# Fitting a minibinder to a response regulator receiver

The surface we are looking at is a patch of helices and loops, with exposed hydrophobic side chains bordered by acidic and basic ones. It belongs to a response regulator receiver from a Nitrospirota bacterium, and a 73-residue minibinder covers it with a four-stranded sheet. Every structure and binding effect here is a model's prediction, and none is an experimental finding.

Our target: MHEKILVIDDEPLVLLSIERALLKVGYEVVATSDMKNFLDAVASRKFDMIIMDLHMEGIRTNELAEEAKRHIPSVKFMTISGSVPAQDSRYFLQKPFKIDVLRERVREILDEPS

Our starting binder: QESLIIKVIYKESDGKKFAMQVKKDKDGDNDTYTLSILIDNDETDELYFKSFNLDEDEYKIIKKFMKKLLKQQ

The two are predicted to dock like this:
């Protein structure tokens, strides 16, 4: 597994848990809690997937996702939320989550045809 | 006050890491409190991560304990 994953979340232990869980199974991971570092990363590197916390203080996540797609049109997304989504989706992961579920959904999304 | 996070990380010499975080979120007039625990062993692909909802009294106790730990570092 050599896919490159960018993760943004403003909760330190959530961010660390995701980074560690994915690194341990062979992904390349860039993890940040900083919007500037996120934007710099998408402008300078190609990522296969972005994992994004839905609710970060002072940040509209849909705008951040649109900016990432301008730089990397093929990038795939998964959103993490403490809220129950209106409809269950593999593209949403509810906090708190199990590490096995995180790993499974990341693999499922990455295996989808573009 | 929108959100408050206190984090403590301990690393063991054998490659095991322990981290805990307590978080207070303000949601209108309601506050929510969460404890998160991470245990990570560098030698395996196993990772333990759990979050727990707390009431206000539990949050205050844990916050006070964690602040004491941070002062001793």
């Amino acid at each position: 597994m050599h896919e490159k994953i960018l993760v943004i979340d403003d909760e330190p232990l959530v961010l660390l848990s995701i980074e560690r869980a994915l690194l341990k199974v062979g992904y390349e991971v860039v993890a940040t809690s900083d919007m500037k570092n996120f934007l710099d990363a998408v402008a300078s590197r190609k990522f296969d997937m972005i994992i994004m916390d839905l609710h970060m203080e002072g940040i509209r996540t849909n705008e951040l996702a649109e900016e990432a797609k301008r730089h990397i049109p093929s990038v795939k997304f998964m959103t993490i939320s403490g809220s129950v989504p209106a409809q269950d989706s593999r593209y949403f992961l509810q906090k708190p989550f199990k590490i096995d579920v995180l790993r499974e959904r990341v693999r499922e999304i990455l295996d989808e045809p573009s | 006050q929108e959100s408050l996070i206190i984090k403590v990380i301990y690393k063991e010499s054998d490659g095991k890491k322990f981290a805990m975080q307590v978080k207070k979120d303000k949601d209108g007039d309601n506050d929510t409190y969460t404890l998160s625990i991470l245990i990570d062993n560098d030698e395996t692909d196993e990772l333990y991560f759990k979050s727990f909802n707390l009431d206000e009294d539990e949050y205050k106790i844990i916050k006070k304990f964690m602040k004491k730990l941070l002062k001793q570092q």

In the middle, binder L38, L47 and F49 lie against a patch that includes target L13, S17, A21 and I99. On one side, binder K23 pairs with target E11; on the other, binder D40 pairs with target R20 and K24. Mutations are always in the binder, and we compare each mutant with the baseline, the best design up to that point.

## K7->F/F49->Y/N53->S

Our first mutant, K7->F/F49->Y/N53->S, is a better predicted binder and becomes the baseline. On strand 4, Y49 keeps the old ring's contacts with target L13, S17 and I99, trading V14 for F97. F7 loses the lysine's hold on target L13, and position 53 makes no steady contact either way. The tyrosine may help, but we can't separate the three.

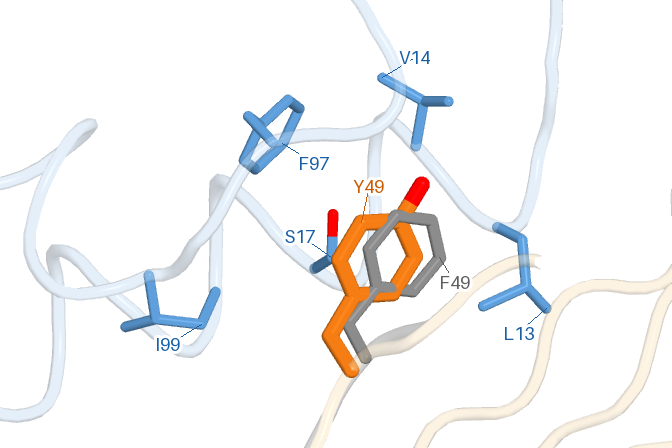
F49->Y beside target L13, V14, S17, F97 and I99, with the old side chain gray, the new one orange and target residues blue. Here and below, any dashes link polar atoms that lie close in one sampled model; some don't hold up in repeat predictions, and the text doesn't count them.

## I9->E/K71->A

I9->E/K71->A comes out ahead in the prediction, so we keep both. E9, on strand 1, only grazes target L16, and position 71, in the helix, stays out of contact. Nearby, binder F7 settles onto target P12 and L13, and binder I5 onto target E11. Perhaps strand 1 sits better, though it also gives up other contacts.

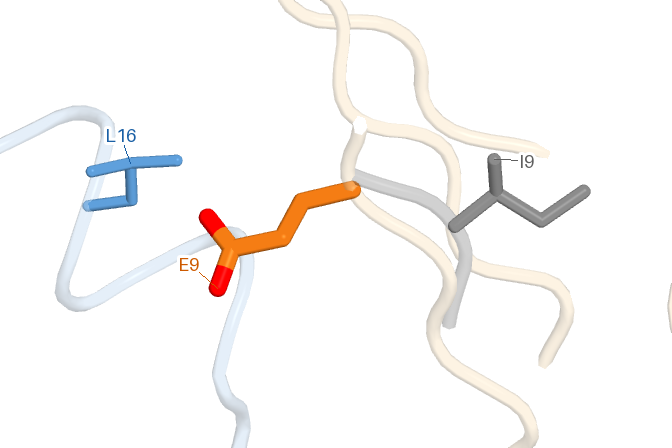
I9->E with target L16.

## S13->K/S51->E/D57->K

With S13->K/S51->E/D57->K we get a much poorer predicted binder. Only position 51 touches the target, resting on P96 before and after. A carboxylate may be a poor partner for that nonpolar ring. Across the sheet, binder Q21 also loses its hydrogen bond to target E11.

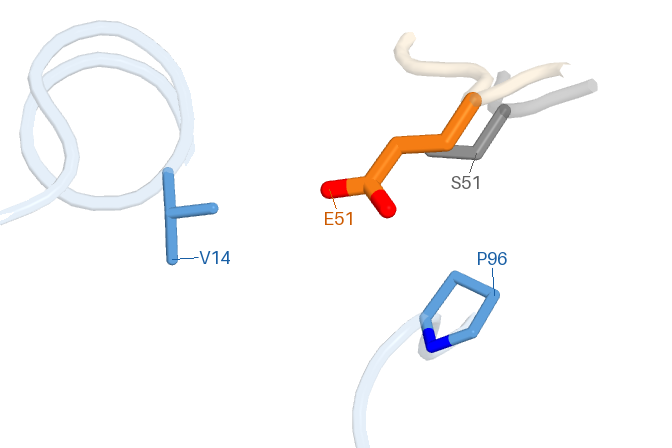
S51->E with target V14 and P96.

## K17->Y/K23->R/L38->I

K17->Y/K23->R/L38->I comes out behind in the prediction. Yet Y17 gains a contact with target R20, R23 adds target D10 to its salt bridge with E11, and I38 retains target L13, L16 and S17. Binder L47 does slip off target A21, but the contacts don't really explain the result.

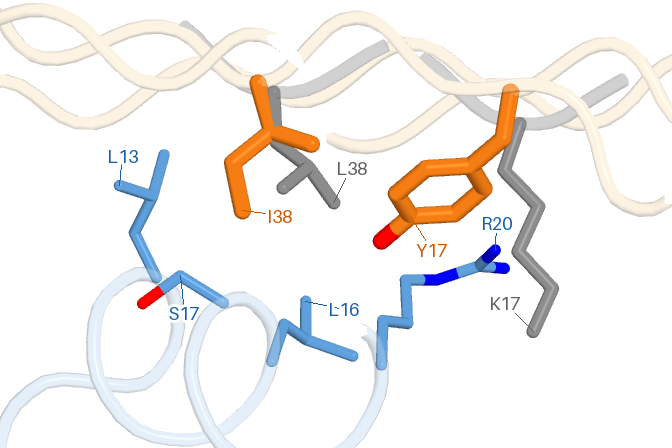
L38->I and K17->Y with target L13, L16, S17 and R20.

## I37->K/K50->T

The pair I37->K/K50->T is predicted to be very harmful, and the binder can no longer be placed reliably. In the baseline, I37 only brushes target L13, and K50 sits near the like charge of target K98. Strand side chains alternate faces, so I37, next to L38, probably points toward the binder's core, where a lysine would be costly.

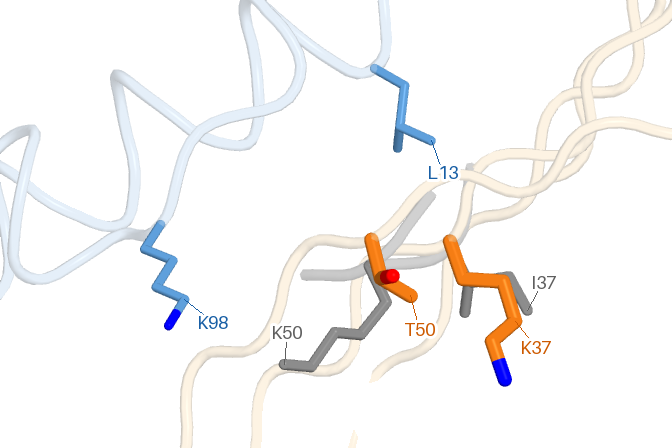
I37->K and K50->T with target L13 and K98.

## I37->K/S51->A

In different company, as I37->K/S51->A, that lysine gives a poorer predicted binder. K37 remains marginal to target L13, and A51 rests on target P96 as the serine did. Binder I5 and Q21 lose contacts with target E11, and binder S36 leaves target L13, which would fit a disturbed sheet.

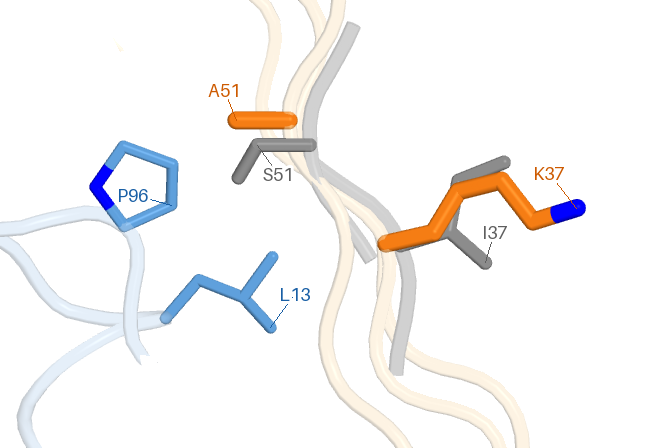
S51->A and I37->K with target L13 and P96.

## E2->N/I6->G/T34->E

E2->N/I6->G/T34->E falls far behind in the prediction. N2 removes a negative charge near target E57, but E34, on strand 3, puts a new one near target E11. Glycine, which tends to destabilize strands, enters at position 6, and its neighbor I5 loses target E11 and P12. Either the repulsion or a loosened strand could be responsible.

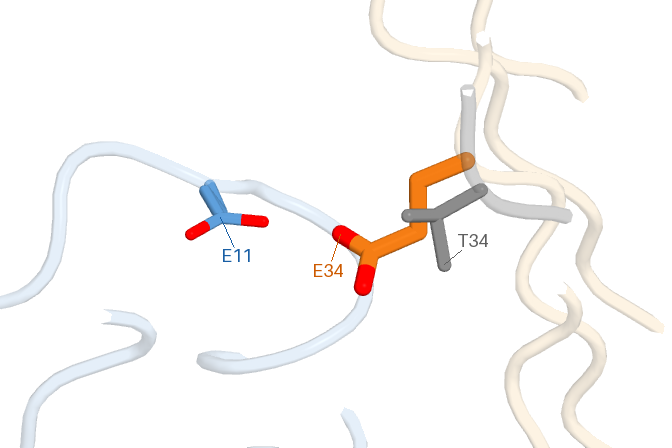
T34->E with target E11.

## L38->I/D40->T

Next, L38->I/D40->T is a far poorer predicted binder, with no dependable placement on the target. Both positions lie on strand 3, where L38 covers target L13, L16 and S17 in the baseline. Threonine cannot make the aspartate's salt bridges to target R20 and K24, which may explain why this fares worse than the earlier mutant carrying I38.

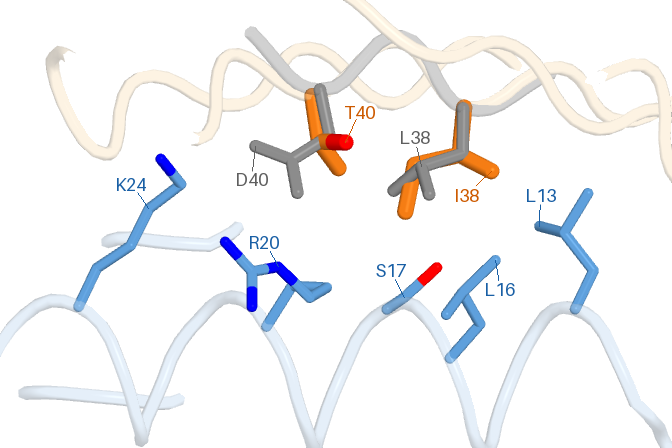
L38->I and D40->T, laid onto the baseline pose, with target L13, L16, S17, R20 and K24.

## F7->R/D40->Q

The prediction puts F7->R/D40->Q far behind and leaves its binding mode uncertain. Arginine replaces a ring that lay on nonpolar target P12 and L13, while glutamine removes the charge facing target R20 and K24. We may be losing two anchors at once.

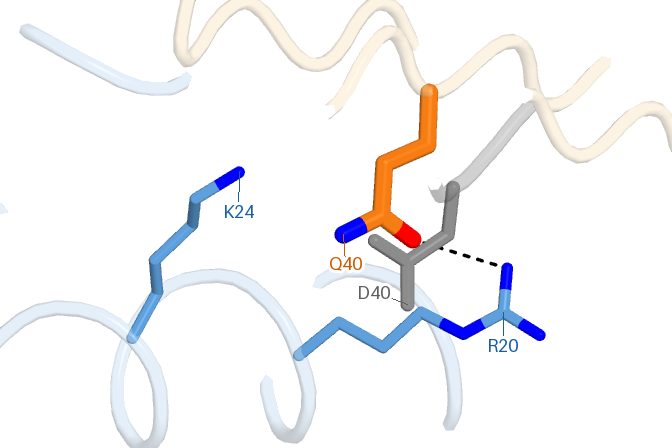
D40->Q with target R20 and K24.

## L38->I/L47->I

L38->I/L47->I is predicted to be severely harmful, leaving no trustworthy complex to inspect. In the baseline these leucines cover target L13, L16, S17, R20, A21 and I99 between them. Isoleucine is just as hydrophobic but branches closer to the backbone, so shape seems to matter here.

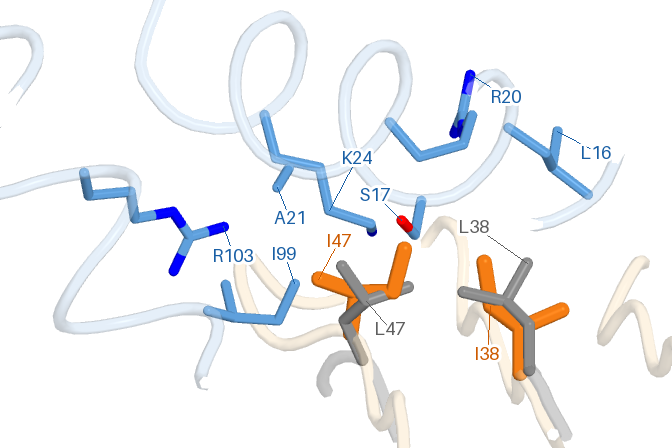
L47->I and L38->I with target L16, S17, R20, A21, K24, I99 and R103.

## M20->I/D40->N/D45->G

M20->I/D40->N/D45->G gives a much poorer predicted binder whose position is unresolved. Binder M20 and D45 had only slight contact, with target L13 and K24 respectively. Asparagine keeps the aspartate's size at 40 without its charge, pointing again to the salt bridges, although the other mutations could be upsetting the sheet.

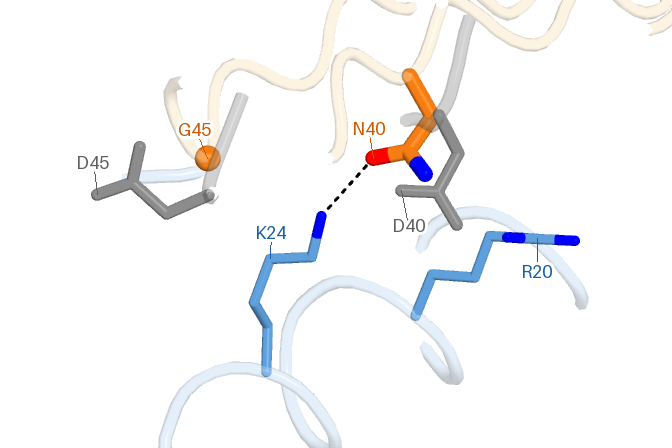
D40->N and D45->G with target R20 and K24.

## D40->E/E46->R/L47->K

D40->E/E46->R/L47->K also comes out far behind in the prediction, without a reliable pose. Position 40 stays acidic but grows longer. R46 adds a positive charge near target K24, and K47 puts another where leucine met target R20, A21 and I99. That basic edge may repel both, so we can't judge the glutamate alone.

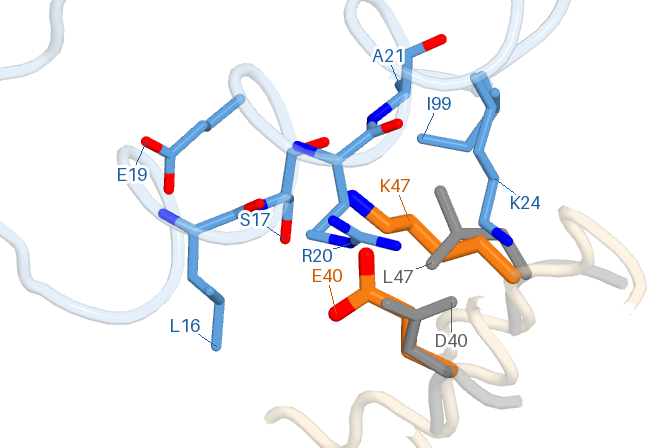
L47->K and D40->E, laid onto the baseline pose, with target residues including R20, A21, K24 and I99.

## M20->W/E46->Y

Adding two rings with M20->W/E46->Y is predicted to be very harmful, and no convincing pose emerges. The original residues merely skim target L13 and K24, so contacts tell us little. Tryptophan might crowd the binder's interior, and tyrosine removes an acid near the target's basic edge.

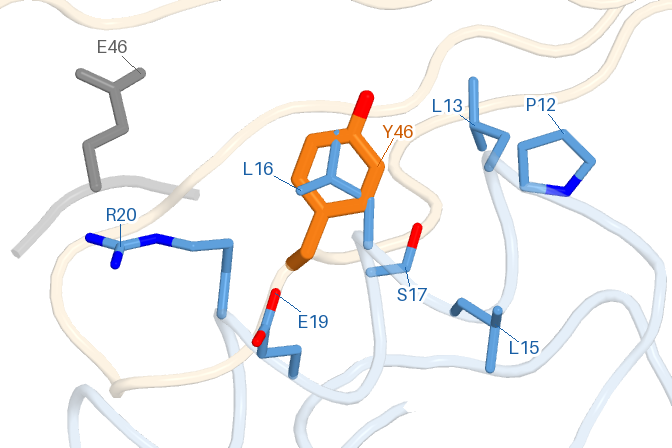
E46->Y, laid onto the baseline pose, with target residues including L16, S17, E19 and R20.

## T32->S/K50->V

T32->S/K50->V is a far poorer predicted binder. Valine removes a like charge near target K98, and neither new residue makes steady contact. Strand 1 shifts, with binder F7 leaving target P12 and L13 for L16, but why these mutations should move it is unclear.

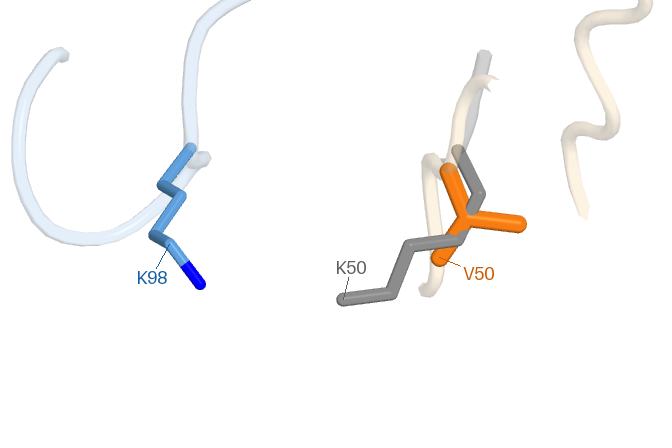
K50->V with target K98.

## E2->R/S51->A/D55->N

E2->R/S51->A/D55->N comes out ahead in the prediction and becomes our baseline. R2 lies against target E57, where glutamate faced a like charge, so the reversal plausibly helps. A51 stays on target P96, and N55, in a loop, makes no steady contact. Since A51 works in this setting, suspicion for I37->K/S51->A falls more on the lysine.

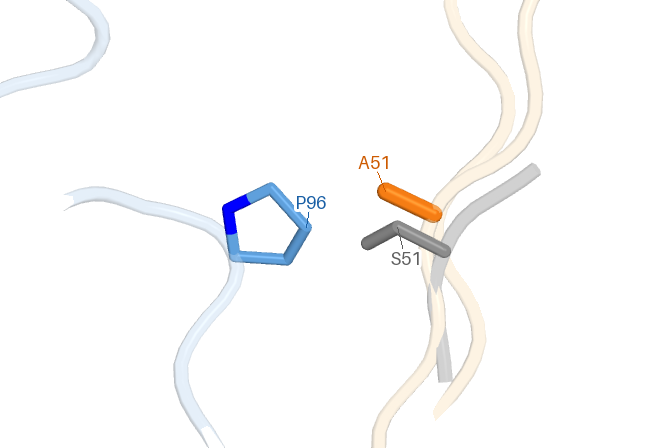
S51->A with target P96.

## F7->H/K17->R/M20->E

F7->H/K17->R/M20->E is predicted to be harmful. The more polar histidine loses the phenylalanine's contacts with target P12 and L13, and binder L38 also leaves target L13. R17 touches target R20 but remains a like charge, while E20 stays marginal. Weaker hydrophobic cover is one reasonable reading.

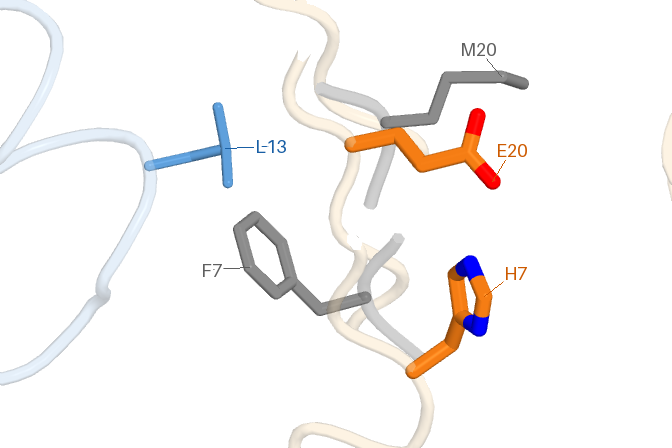
F7->H and M20->E with target L13, the baseline binder laid onto the mutant's pose.

## S3->N/F7->Y/L47->M

S3->N/F7->Y/L47->M is predicted to be harmless but no real improvement, so the baseline stays. Y7 preserves the contacts with target P12 and L13. Flexible M47 keeps target R20, A21, K24 and I99 and adds S17, while position 3 still just grazes target E57. Both main sites appear to accept a close chemical relative.

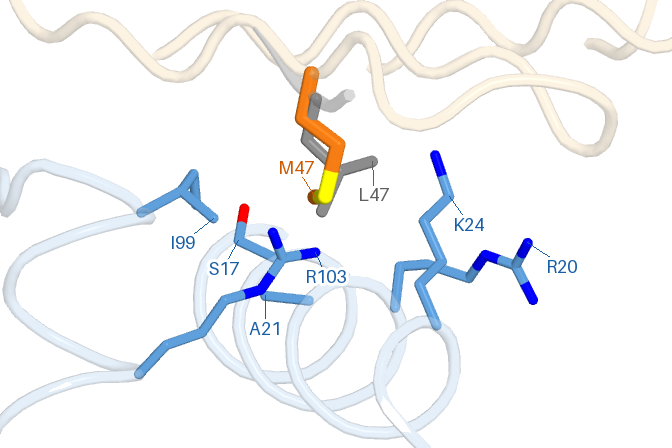
L47->M with target S17, R20, A21, K24, I99 and R103.

## K26->T/K50->T

K26->T/K50->T yields a better predicted binder, and we carry it forward. T26, on strand 2, makes no steady contact, and T50 only brushes target P96. Binder D42 gains a salt bridge to target K24 as backbone hydrogen bonds to target K24 and R103 disappear. Losing lysines might suit this basic region, but position 50 alone can't explain it: valine there, and threonine alongside K37, both appear in much poorer predicted binders.

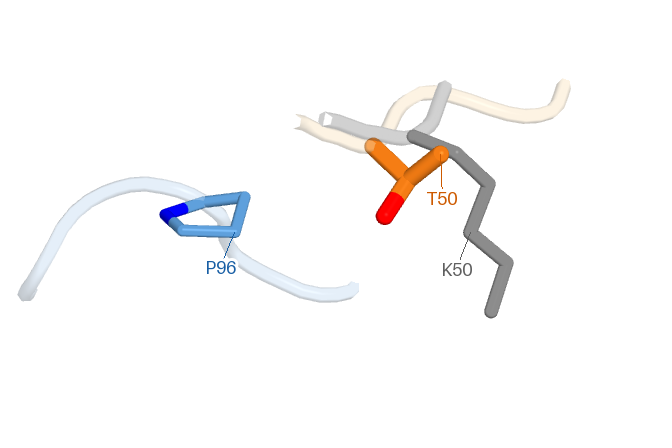
K50->T with target P96.

## S3->T/K23->V/Y49->K

S3->T/K23->V/Y49->K lands far behind in the prediction. V23 cannot keep the salt bridge to target E11, although binder R2 picks one up. K49 touches target S17 and I99 but loses the ring's contacts with L13, P96 and F97, and T3 drifts from target E57. The lost ring and lost charge are both plausible causes.

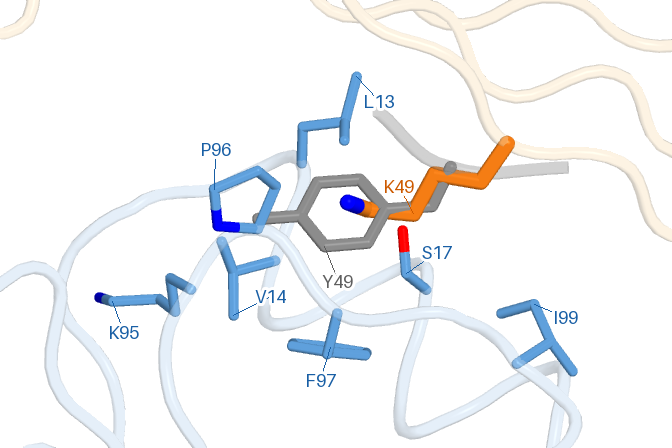
Y49->K with target L13, V14, S17, K95, P96, F97 and I99.

## The final design

The best design overall is the baseline reached with K26->T/K50->T. It is a far better predicted binder than the start, with a confidently modelled interface, and carries E2->R/K7->F/I9->E/K26->T/F49->Y/K50->T/S51->A/N53->S/D55->N/K71->A.

Its sequence: QRSLIIFVEYKESDGKKFAMQVKKDTDGDNDTYTLSILIDNDETDELYYTAFSLNEDEYKIIKKFMKKLLAQQ

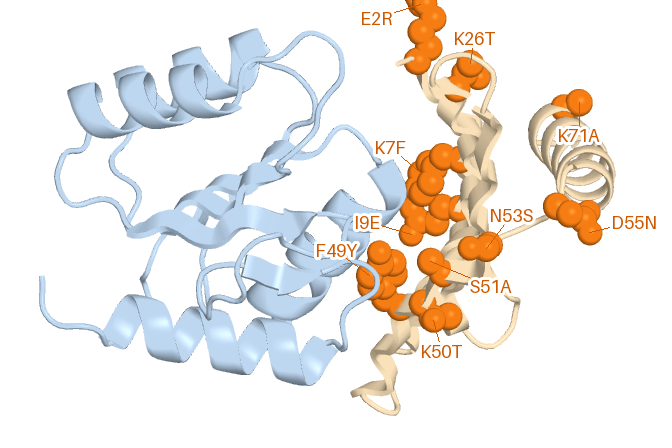
The final complex, with the target pale blue, the binder pale orange and side chains that differ from the start as orange spheres.

## What this target wants

Mutations always come in groups here, so each preference is an inference. In the center, the predictions favor hydrophobic cover: binder F7 or Y7 over target P12 and L13, leucine at 38 over target L13, L16 and S17, leucine or methionine at 47 over target A21 and I99, and an aromatic at 49, where tyrosine spans target L13 to F97. A small residue at 51 suits target P96.

Around that center, they favor complementary charges. Binder K23 pairs with target E11, supported by hydrogen bonding from binder Q21. Binder D40 bridges target R20 and K24, joined in the final model by binder E9 at R20 and binder D42 at K24. Every mutant that replaces D40 loses its reliable pose.

The predictions argue against positive charge at binder positions 7, 47 and 49, isoleucine at 38, and glutamate facing target E11 or P96. They also favor leaving binder I6, M20 and I37 alone, since residues with little target contact may still support the sheet that presents all the others.